Nanobody design against a Cystobacterineae VTC domain-containing protein

The target is a VTC domain-containing protein from Cystobacterineae.

Target sequence: MNAPARTSPSPMSTPAPELDHERRFQPSREALENFLRDTRQWTHPRVYDASLPFSFTRTTYFDTEGLDFLGSCRAGRPQRLRLREYAGTVNLACPPVLTGTRYLEMKTSSGQRRTKIRASLSADEAAALLSGRPLPGESAAATLLRQVASSPVKPWVTAWYRRNTYANPDASVRITVDEELLFALPPEQSTAGEPAAPSRLLHRAPATLLEVKWQGDSPPWLEWLLWKLEPFETRGSKFEHGMRARLAGTPSRQ

Starting nanobody, numbered sequentially rather than by an antibody scheme: EVQLVESGGGLVQPGGSLRLSCAASGRTSNVYFFGWFRQAPGKGRELVASIRVSNGDTYYPDSVEGRFTISRDNAKRMVYLQMNSLRAEDTAVYYCAALVRRGPRRSKVYWGQGTQVTVSS

Predicted complex (target, then binder):
Amino acid sequence: MNAPARTSPSPMSTPAPELDHERRFQPSREALENFLRDTRQWTHPRVYDASLPFSFTRTTYFDTEGLDFLGSCRAGRPQRLRLREYAGTVNLACPPVLTGTRYLEMKTSSGQRRTKIRASLSADEAAALLSGRPLPGESAAATLLRQVASSPVKPWVTAWYRRNTYANPDASVRITVDEELLFALPPEQSTAGEPAAPSRLLHRAPATLLEVKWQGDSPPWLEWLLWKLEPFETRGSKFEHGMRARLAGTPSRQ
Amino acid sequence: EVQLVESGGGLVQPGGSLRLSCAASGRTSNVYFFGWFRQAPGKGRELVASIRVSNGDTYYPDSVEGRFTISRDNAKRMVYLQMNSLRAEDTAVYYCAALVRRGPRRSKVYWGQGTQVTVSS
């Protein structure tokens, strides 16, 4: 870990620029350290809550029974539907202490270009989705689901990771470093007064993931640094990795 | 193939100025950025100036902003680094670099041989 980066203003009260380009990398420790050091002049850390020195993200991926979204990734037109939640710690044996911020997102890619649509979720809506139930009504989340899925979706796999985020002052460039990545079965919902079962671990991924996102034309300083990362560039996604872990743990149907 | 040859390095007192030159030759049509890097003893190469070929946009890190200026003379195939208000910490070998796009997600950097700049009393 490089020296602590400077604190940034909270981004939750200000609309962020739409970041429509993304490149993904699995760098060596040395390459990551060099990249972060070299970007320090232009980027500063972002923290959701100054009282938490780091934050964990819980991302639950959804797909249809026929695995339509996984199929779209294999066909080169990736679509990924996910629920994002946040916590200060990860302990699979216990229910997590979530911050309460929840987003349902559909992410679509073409080449390096990305689009993302997002809706906030209430706790009740998240519980319904995690139980495989539809969201009736006219909420933003229900509307998003109708737009992106023609068949019912259910949760398939949950990823936990510790994310550090860095951005330049106008937030037109964002760098994320995801560490301590693991995949587990989706959270089970409590039933009839019974406590939720502990989460079942599927796989701990050893790689550190580096994502670099930007709006419009990349700044000149970024291009020189991305060149050094090209040997580490990946096309895979957490979704695809998580689905492999989920499906490897499930016996094939005959 | 791009060849780059630097010149203009030397010994200068603190507060002084120096102008580095970089002659570019070969297949320069695919160059989309030129840059100046420096490498102090025991450190990696640090970008200190960059210019986008298509529109002339420049940028500099905070450590040299306001003191260093990159420019191009396309007709002469030259890239320059004007360094003003030099400090002891600017002592380094300075390299001219060209960033060439070879394809989607593929780039190559061509380097000059480097020229020594020493800022000392």

All structures and effects on binding described here come from computational predictions of the complex, not from measurements.

The p.Ala97Ile mutant ranks far worse than the starting design, which serves as the template. Ala97, in the binder's CDR3, rests against Trp224 on a target helix, and with isoleucine there the complex cannot be modelled with confidence. The likely reason is that a branched, bulkier side chain has no room beside the tryptophan ring. Ala97 stays.

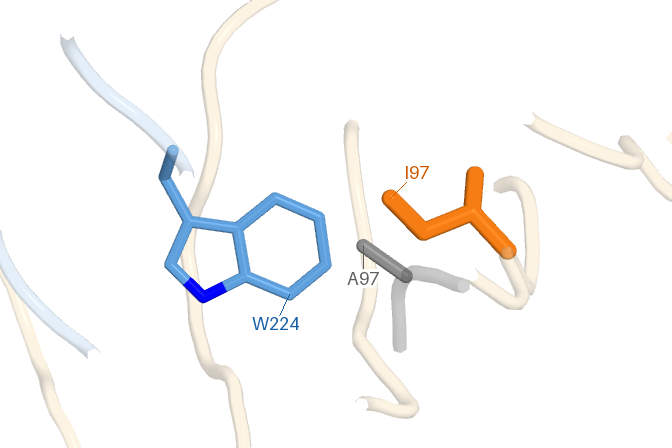
The p.Ala97Ile mutation beside target Trp224, with the old side chain in gray, the new one in orange and target residues in blue. In every panel, a dashed line is a polar contact in that particular model; some don't hold up in repeat predictions, and the text doesn't count them.

With p.Arg105Asn/p.Ser107Asn, the design underperforms the template in silico. In the template's CDR3, Arg105 lies against target Glu233 and forms a salt bridge with it, despite the like charge of target Arg235 nearby. Ser107 hydrogen-bonds to target Glu230 through both backbone and side chain. The mutant has no reliable docked arrangement, and this pair alone cannot show which mutation is responsible. Neither is kept.

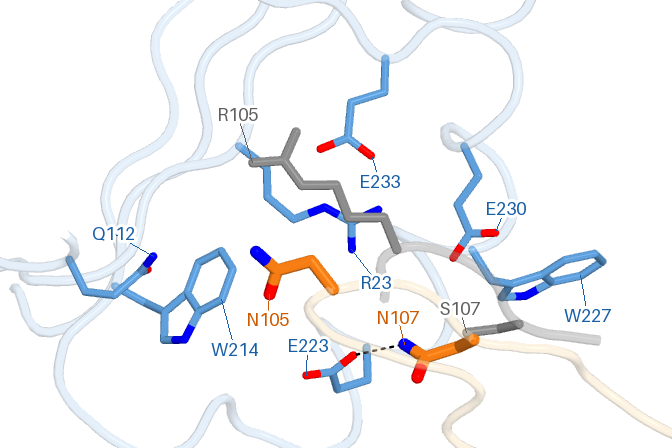
The p.Arg105Asn/p.Ser107Asn mutations, with target residues including Trp227, Glu230 and Glu233.

The combination p.Tyr32Gln/p.Arg105Asn ranks about level with the template. In CDR1, Gln32 gives up the contact that Tyr32 makes with target Glu223. Asn105 trades the salt bridge for hydrogen bonds to target Gln112 and Glu233, and its backbone bonds to target Arg23. Since Asn105 can be accommodated here, Ser107 looks like the more sensitive position in the previous pair. The template is unchanged.

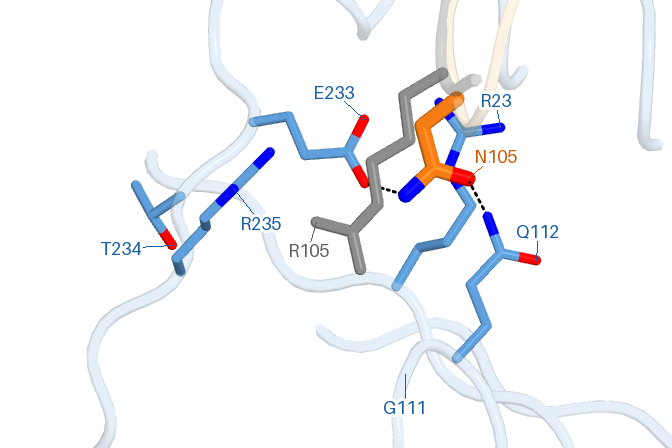
The p.Arg105Asn mutation, with target residues including Arg23, Gln112, Glu233 and Arg235.

For p.Phe33Gln/p.Arg101His, the ranking again barely moves. Phe33 in CDR1 sits against target Pro220, Glu223 and Trp224; glutamine still touches Pro220 and Trp224, and hydrogen-bonds to Glu223, Trp224 and the Pro220 backbone. In CDR3, His101 loses the arginine's salt bridge to Glu223, but binder Arg52 takes up that pairing, while binder Ser50 loses its hydrogen bond to Trp224. Gains and losses may simply cancel, and the mutant is set aside.

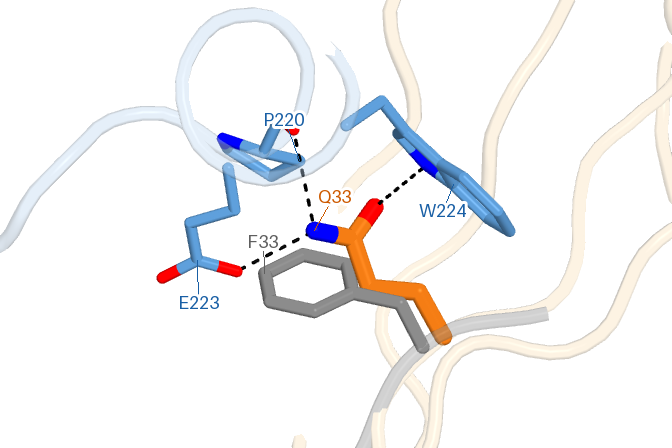
The p.Phe33Gln mutation among target Pro220, Glu223 and Trp224.

The single mutation p.Val109Ala makes no appreciable difference in silico. Val109 in CDR3 touches target Trp224 and Trp227, whereas the smaller alanine reaches only Trp227. Its contact with Trp224 thus appears dispensable, perhaps because other binder residues also cover that ring. The template keeps valine.

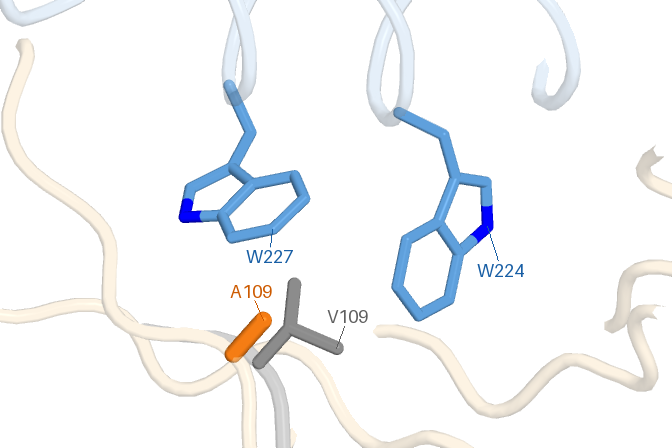
The p.Val109Ala mutation next to target Trp224 and Trp227.

The p.Tyr59Met mutant outperforms the template in silico. This CDR2 position lies against target Trp42, Pro220 and Trp221 both before and after, so no new partner explains the gain. A flexible, nonpolar methionine may settle among these rings more comfortably than a rigid tyrosine. The mutant becomes the template.

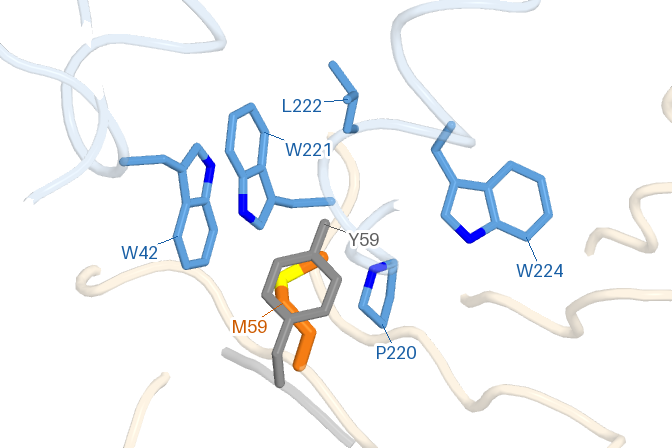
The p.Tyr59Met mutation, with target residues including Trp42, Pro220 and Trp221.

Adding p.Tyr32Arg/p.Leu99Tyr gives a design that ranks better than the Met59 template. Arg32 turns a simple contact with target Glu223 into a salt bridge, a natural match for an acidic side chain. In CDR3, Tyr99 keeps the leucine's contacts with Glu223 and Trp224 but no longer reaches Trp227. Elsewhere, binder Glu46 gains a hydrogen bond to target Gln41, and binder Arg52 loses one to the backbone of target Ser218. The charge pairing is a plausible contributor, though the mutations cannot be credited separately. Both enter the template.

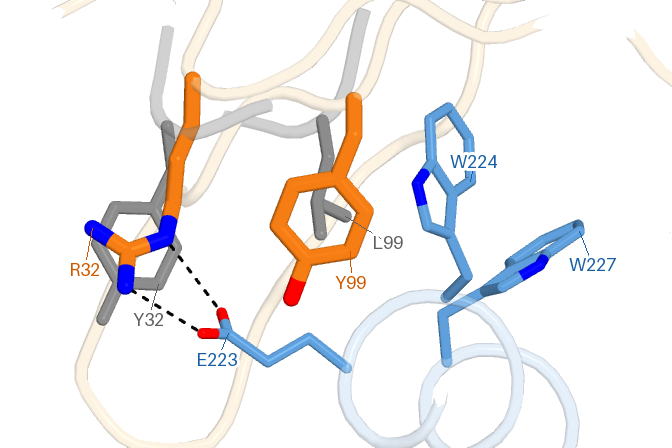
The p.Tyr32Arg/p.Leu99Tyr mutations beside target Glu223, Trp224 and Trp227.

The p.Phe34Tyr/p.Ser107Ile mutant ranks far worse, and its placement on the target is uncertain. Phe34 in CDR1 only grazes target Trp224, while Ser107 hydrogen-bonds to target Glu230. Isoleucine has no hydroxyl and would put a bulky nonpolar group beside that carboxylate. This is consistent with the earlier Asn107 result if the site prefers a small polar residue, but Tyr34 could also be at fault. Both mutations are dropped.

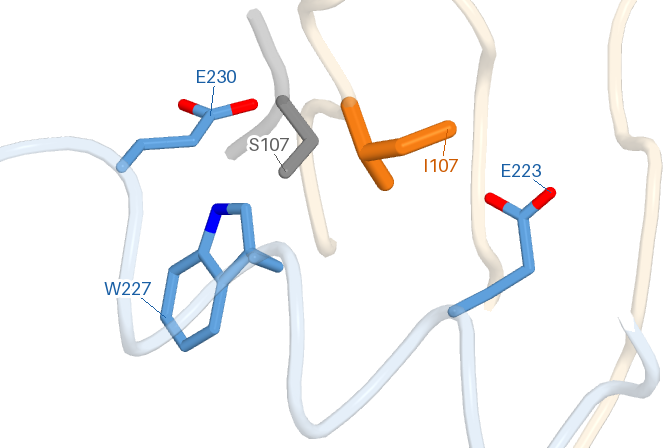
The p.Ser107Ile mutation near target Glu223, Trp227 and Glu230.

On its own, p.Arg101Phe underperforms the template by a wide margin in silico. The salt bridge from Arg101 to target Glu223 disappears, and the phenyl ring merely brushes Glu223 and Gln112. Binder Ser50 and Arg52 gain backbone hydrogen bonds at target Pro220 and Ser218, but binder Glu46 and Pro61 lose touch with target Gln41 and Trp42. The lost charge pairing probably matters; His101 may have been tolerated earlier because it is polar, or because Arg52 stepped in. Arg101 is retained.

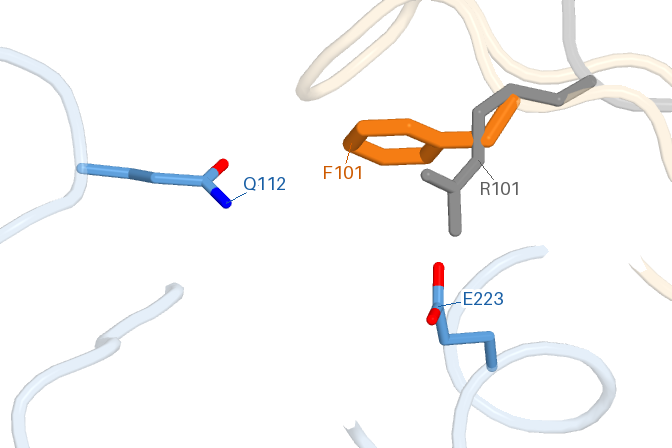
The p.Arg101Phe mutation with target Gln112 and Glu223.

With p.Arg32Ala/p.Tyr99Lys, the design ranks far below the template. Ala32 makes no lasting contact with the target, so its salt bridge to Glu223 is gone. Lys99 forms its own bridge to Glu223 and lies along target Trp224 and Trp227, but binder Arg101 loses its pairing with the glutamate. A positive charge at position 99 does not appear to replace the arginines, and it may be poorly suited to lying against the tryptophans. The template stands.

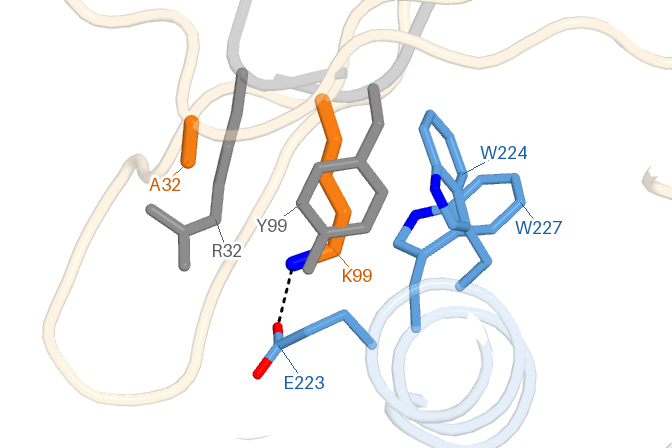
The p.Arg32Ala/p.Tyr99Lys mutations beside target Glu223, Trp224 and Trp227.

Next comes p.Arg52Leu, which also ranks far worse. In the template, this CDR2 arginine only skims target Ser218 and Pro220, and leucine makes no consistent contact. Binder Tyr99 gains a hydrogen bond to Glu223, and binder Glu46 parts from Gln41. These small shifts do not account for so large a drop. Arginine's reach and charge may matter near this acidic surface, and it stays.

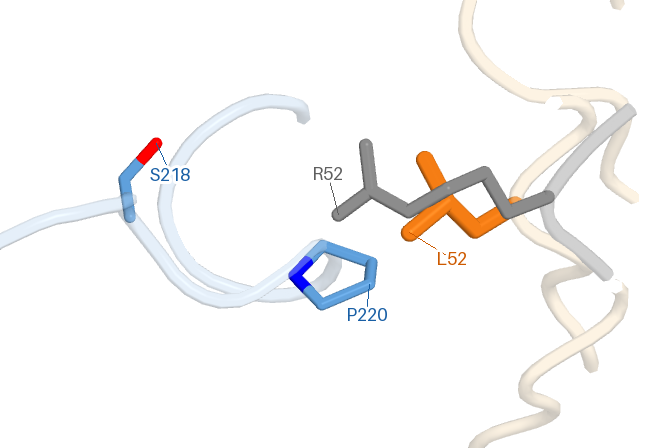
The p.Arg52Leu mutation near target Ser218 and Pro220.

The p.Phe34Leu mutant underperforms the template in silico. Either side chain has only marginal contact with target Trp224. Binder Glu46 again leaves Gln41, while binder Arg52 and Tyr99 gain hydrogen bonds, so the contacts offer no clear explanation. Phe34 may instead support the nanobody's own fold beneath CDR1, and it remains in place.

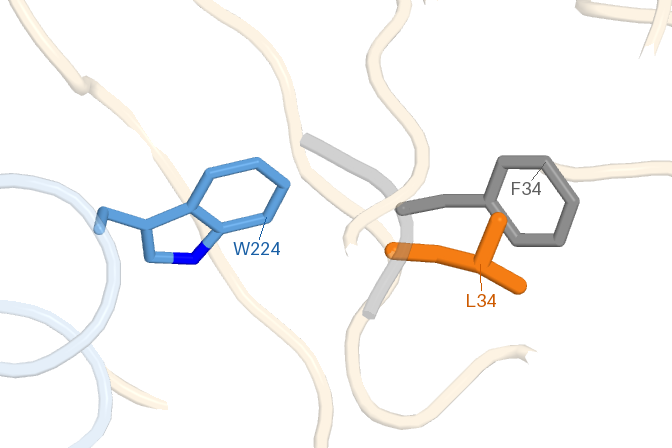
The p.Phe34Leu mutation with target Trp224.

Combining p.Phe33Asp/p.Val109Ala yields a mutant that ranks far worse, with no dependable model of the complex. Phe33 covers target Pro220, Glu223 and Trp224, and Val109 touches Trp224 and Trp227. Since Ala109 alone was neutral on the starting template, Asp33 is the likelier cause. Unlike the uncharged glutamine tried earlier, aspartate would bring a negative charge up to Glu223 and the nonpolar rings. Neither mutation is carried forward.

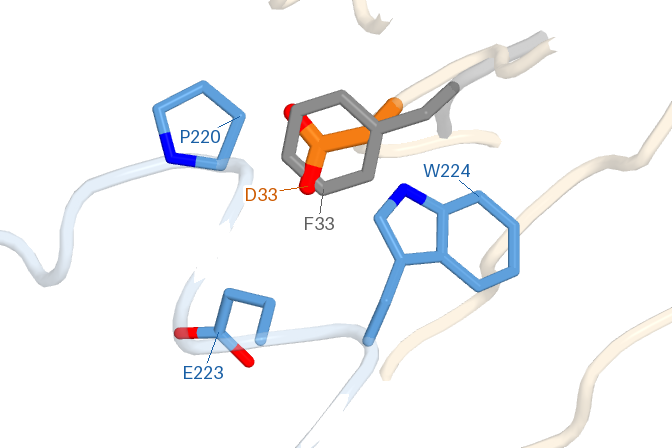
The p.Phe33Asp mutation among target Pro220, Glu223 and Trp224.

The pair p.Phe33Trp/p.Lys108Ser outperforms the template in silico. Trp33 preserves the packing against target Pro220 and Trp224 and adds a hydrogen bond to Glu223, as its indole NH allows. In CDR3, Lys108 has no regular partner on the target, and Ser108 just brushes Trp227. Binder Arg32 and Arg52 gain salt bridges to target Asp217 and binder Ser50 meets Pro220, while the contacts of binder Glu46 with Gln41 and Leu47 with Trp224 lapse. Trp33 is the more evident contributor, but it is not tested alone. Both mutations join the template.

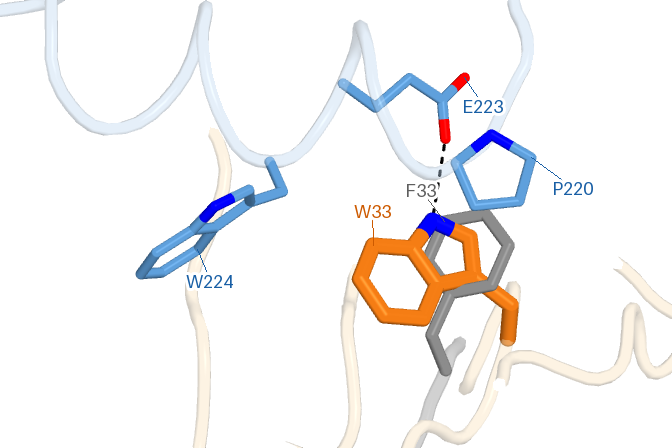
The p.Phe33Trp mutation among target Pro220, Glu223 and Trp224.

Against this template, p.Arg32Tyr/p.Tyr99Lys ranks far worse, and no binding mode is predicted with confidence. Restoring tyrosine at position 32 removes the charge that pairs with target Asp217 and Glu223, while lysine replaces the Tyr99 ring lying against Glu223. As before, losing Arg32 coincides with introducing Lys99, so their effects cannot be separated. The template is retained.

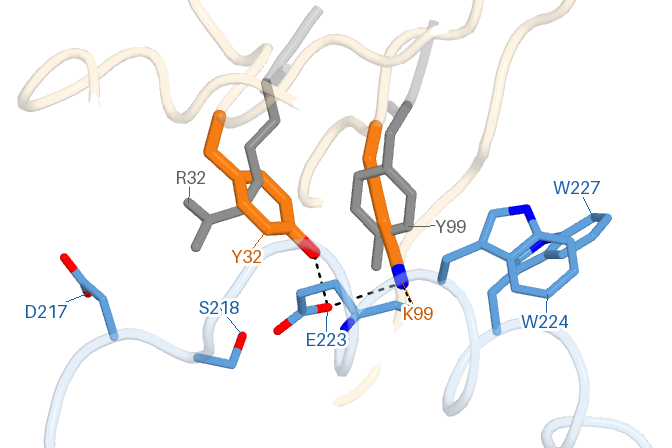
The p.Arg32Tyr/p.Tyr99Lys mutations, with target residues including Asp217, Glu223 and Trp224.

The best design overall carries p.Tyr32Arg/p.Phe33Trp/p.Tyr59Met/p.Leu99Tyr/p.Lys108Ser. It ranks far better than the starting nanobody, and its interface is confidently predicted.

Final sequence: EVQLVESGGGLVQPGGSLRLSCAASGRTSNVRWFGWFRQAPGKGRELVASIRVSNGDTMYPDSVEGRFTISRDNAKRMVYLQMNSLRAEDTAVYYCAAYVRRGPRRSSVYWGQGTQVTVSS

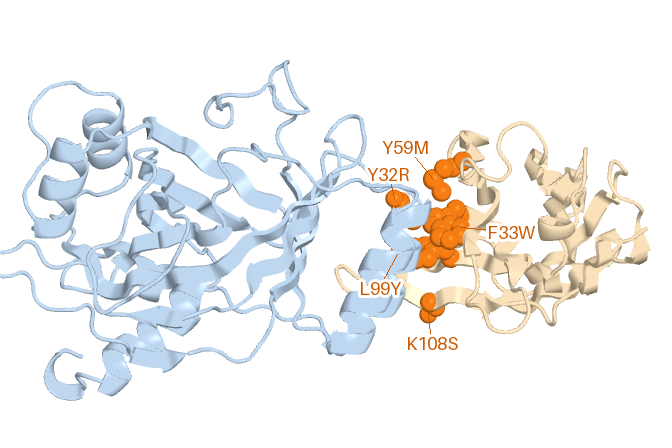
The whole final complex, with the target in pale blue, the binder in pale orange and the side chains that differ from the start as orange spheres.

The predictions favor a binder that covers the target's helical surface at Pro220, Trp221, Trp224 and Trp227 with nonpolar side chains and meets the neighbouring acids with positive charges or hydrogen-bond donors. On the nonpolar side, binder Trp33 spans Pro220 and Trp224 while bonding to Glu223, and Met59 fits against Trp42, Pro220 and Trp221. Framework residues Phe37, Leu47, Pro61 and Trp111 complete the packing, along with Val109, where alanine is also tolerated. Position 97 appears to need a small side chain.

On the polar side, the models favor arginines at binder positions 32, 52 and 101 facing target Asp217, Ser218 and Glu223, with Tyr99 alongside. Further along, Ser107 bonds through its backbone to target Trp227 and Glu230, and position 105 meets Glu233 with either arginine or asparagine. The clearest things to avoid, by these predictions, are isoleucine at 97, nonpolar replacements for Arg52 or Arg101, and leucine in place of Phe34. An acid at 33, a larger residue at 107, and lysine at 99 together with loss of Arg32 also look unfavorable, though that evidence comes only from paired mutations.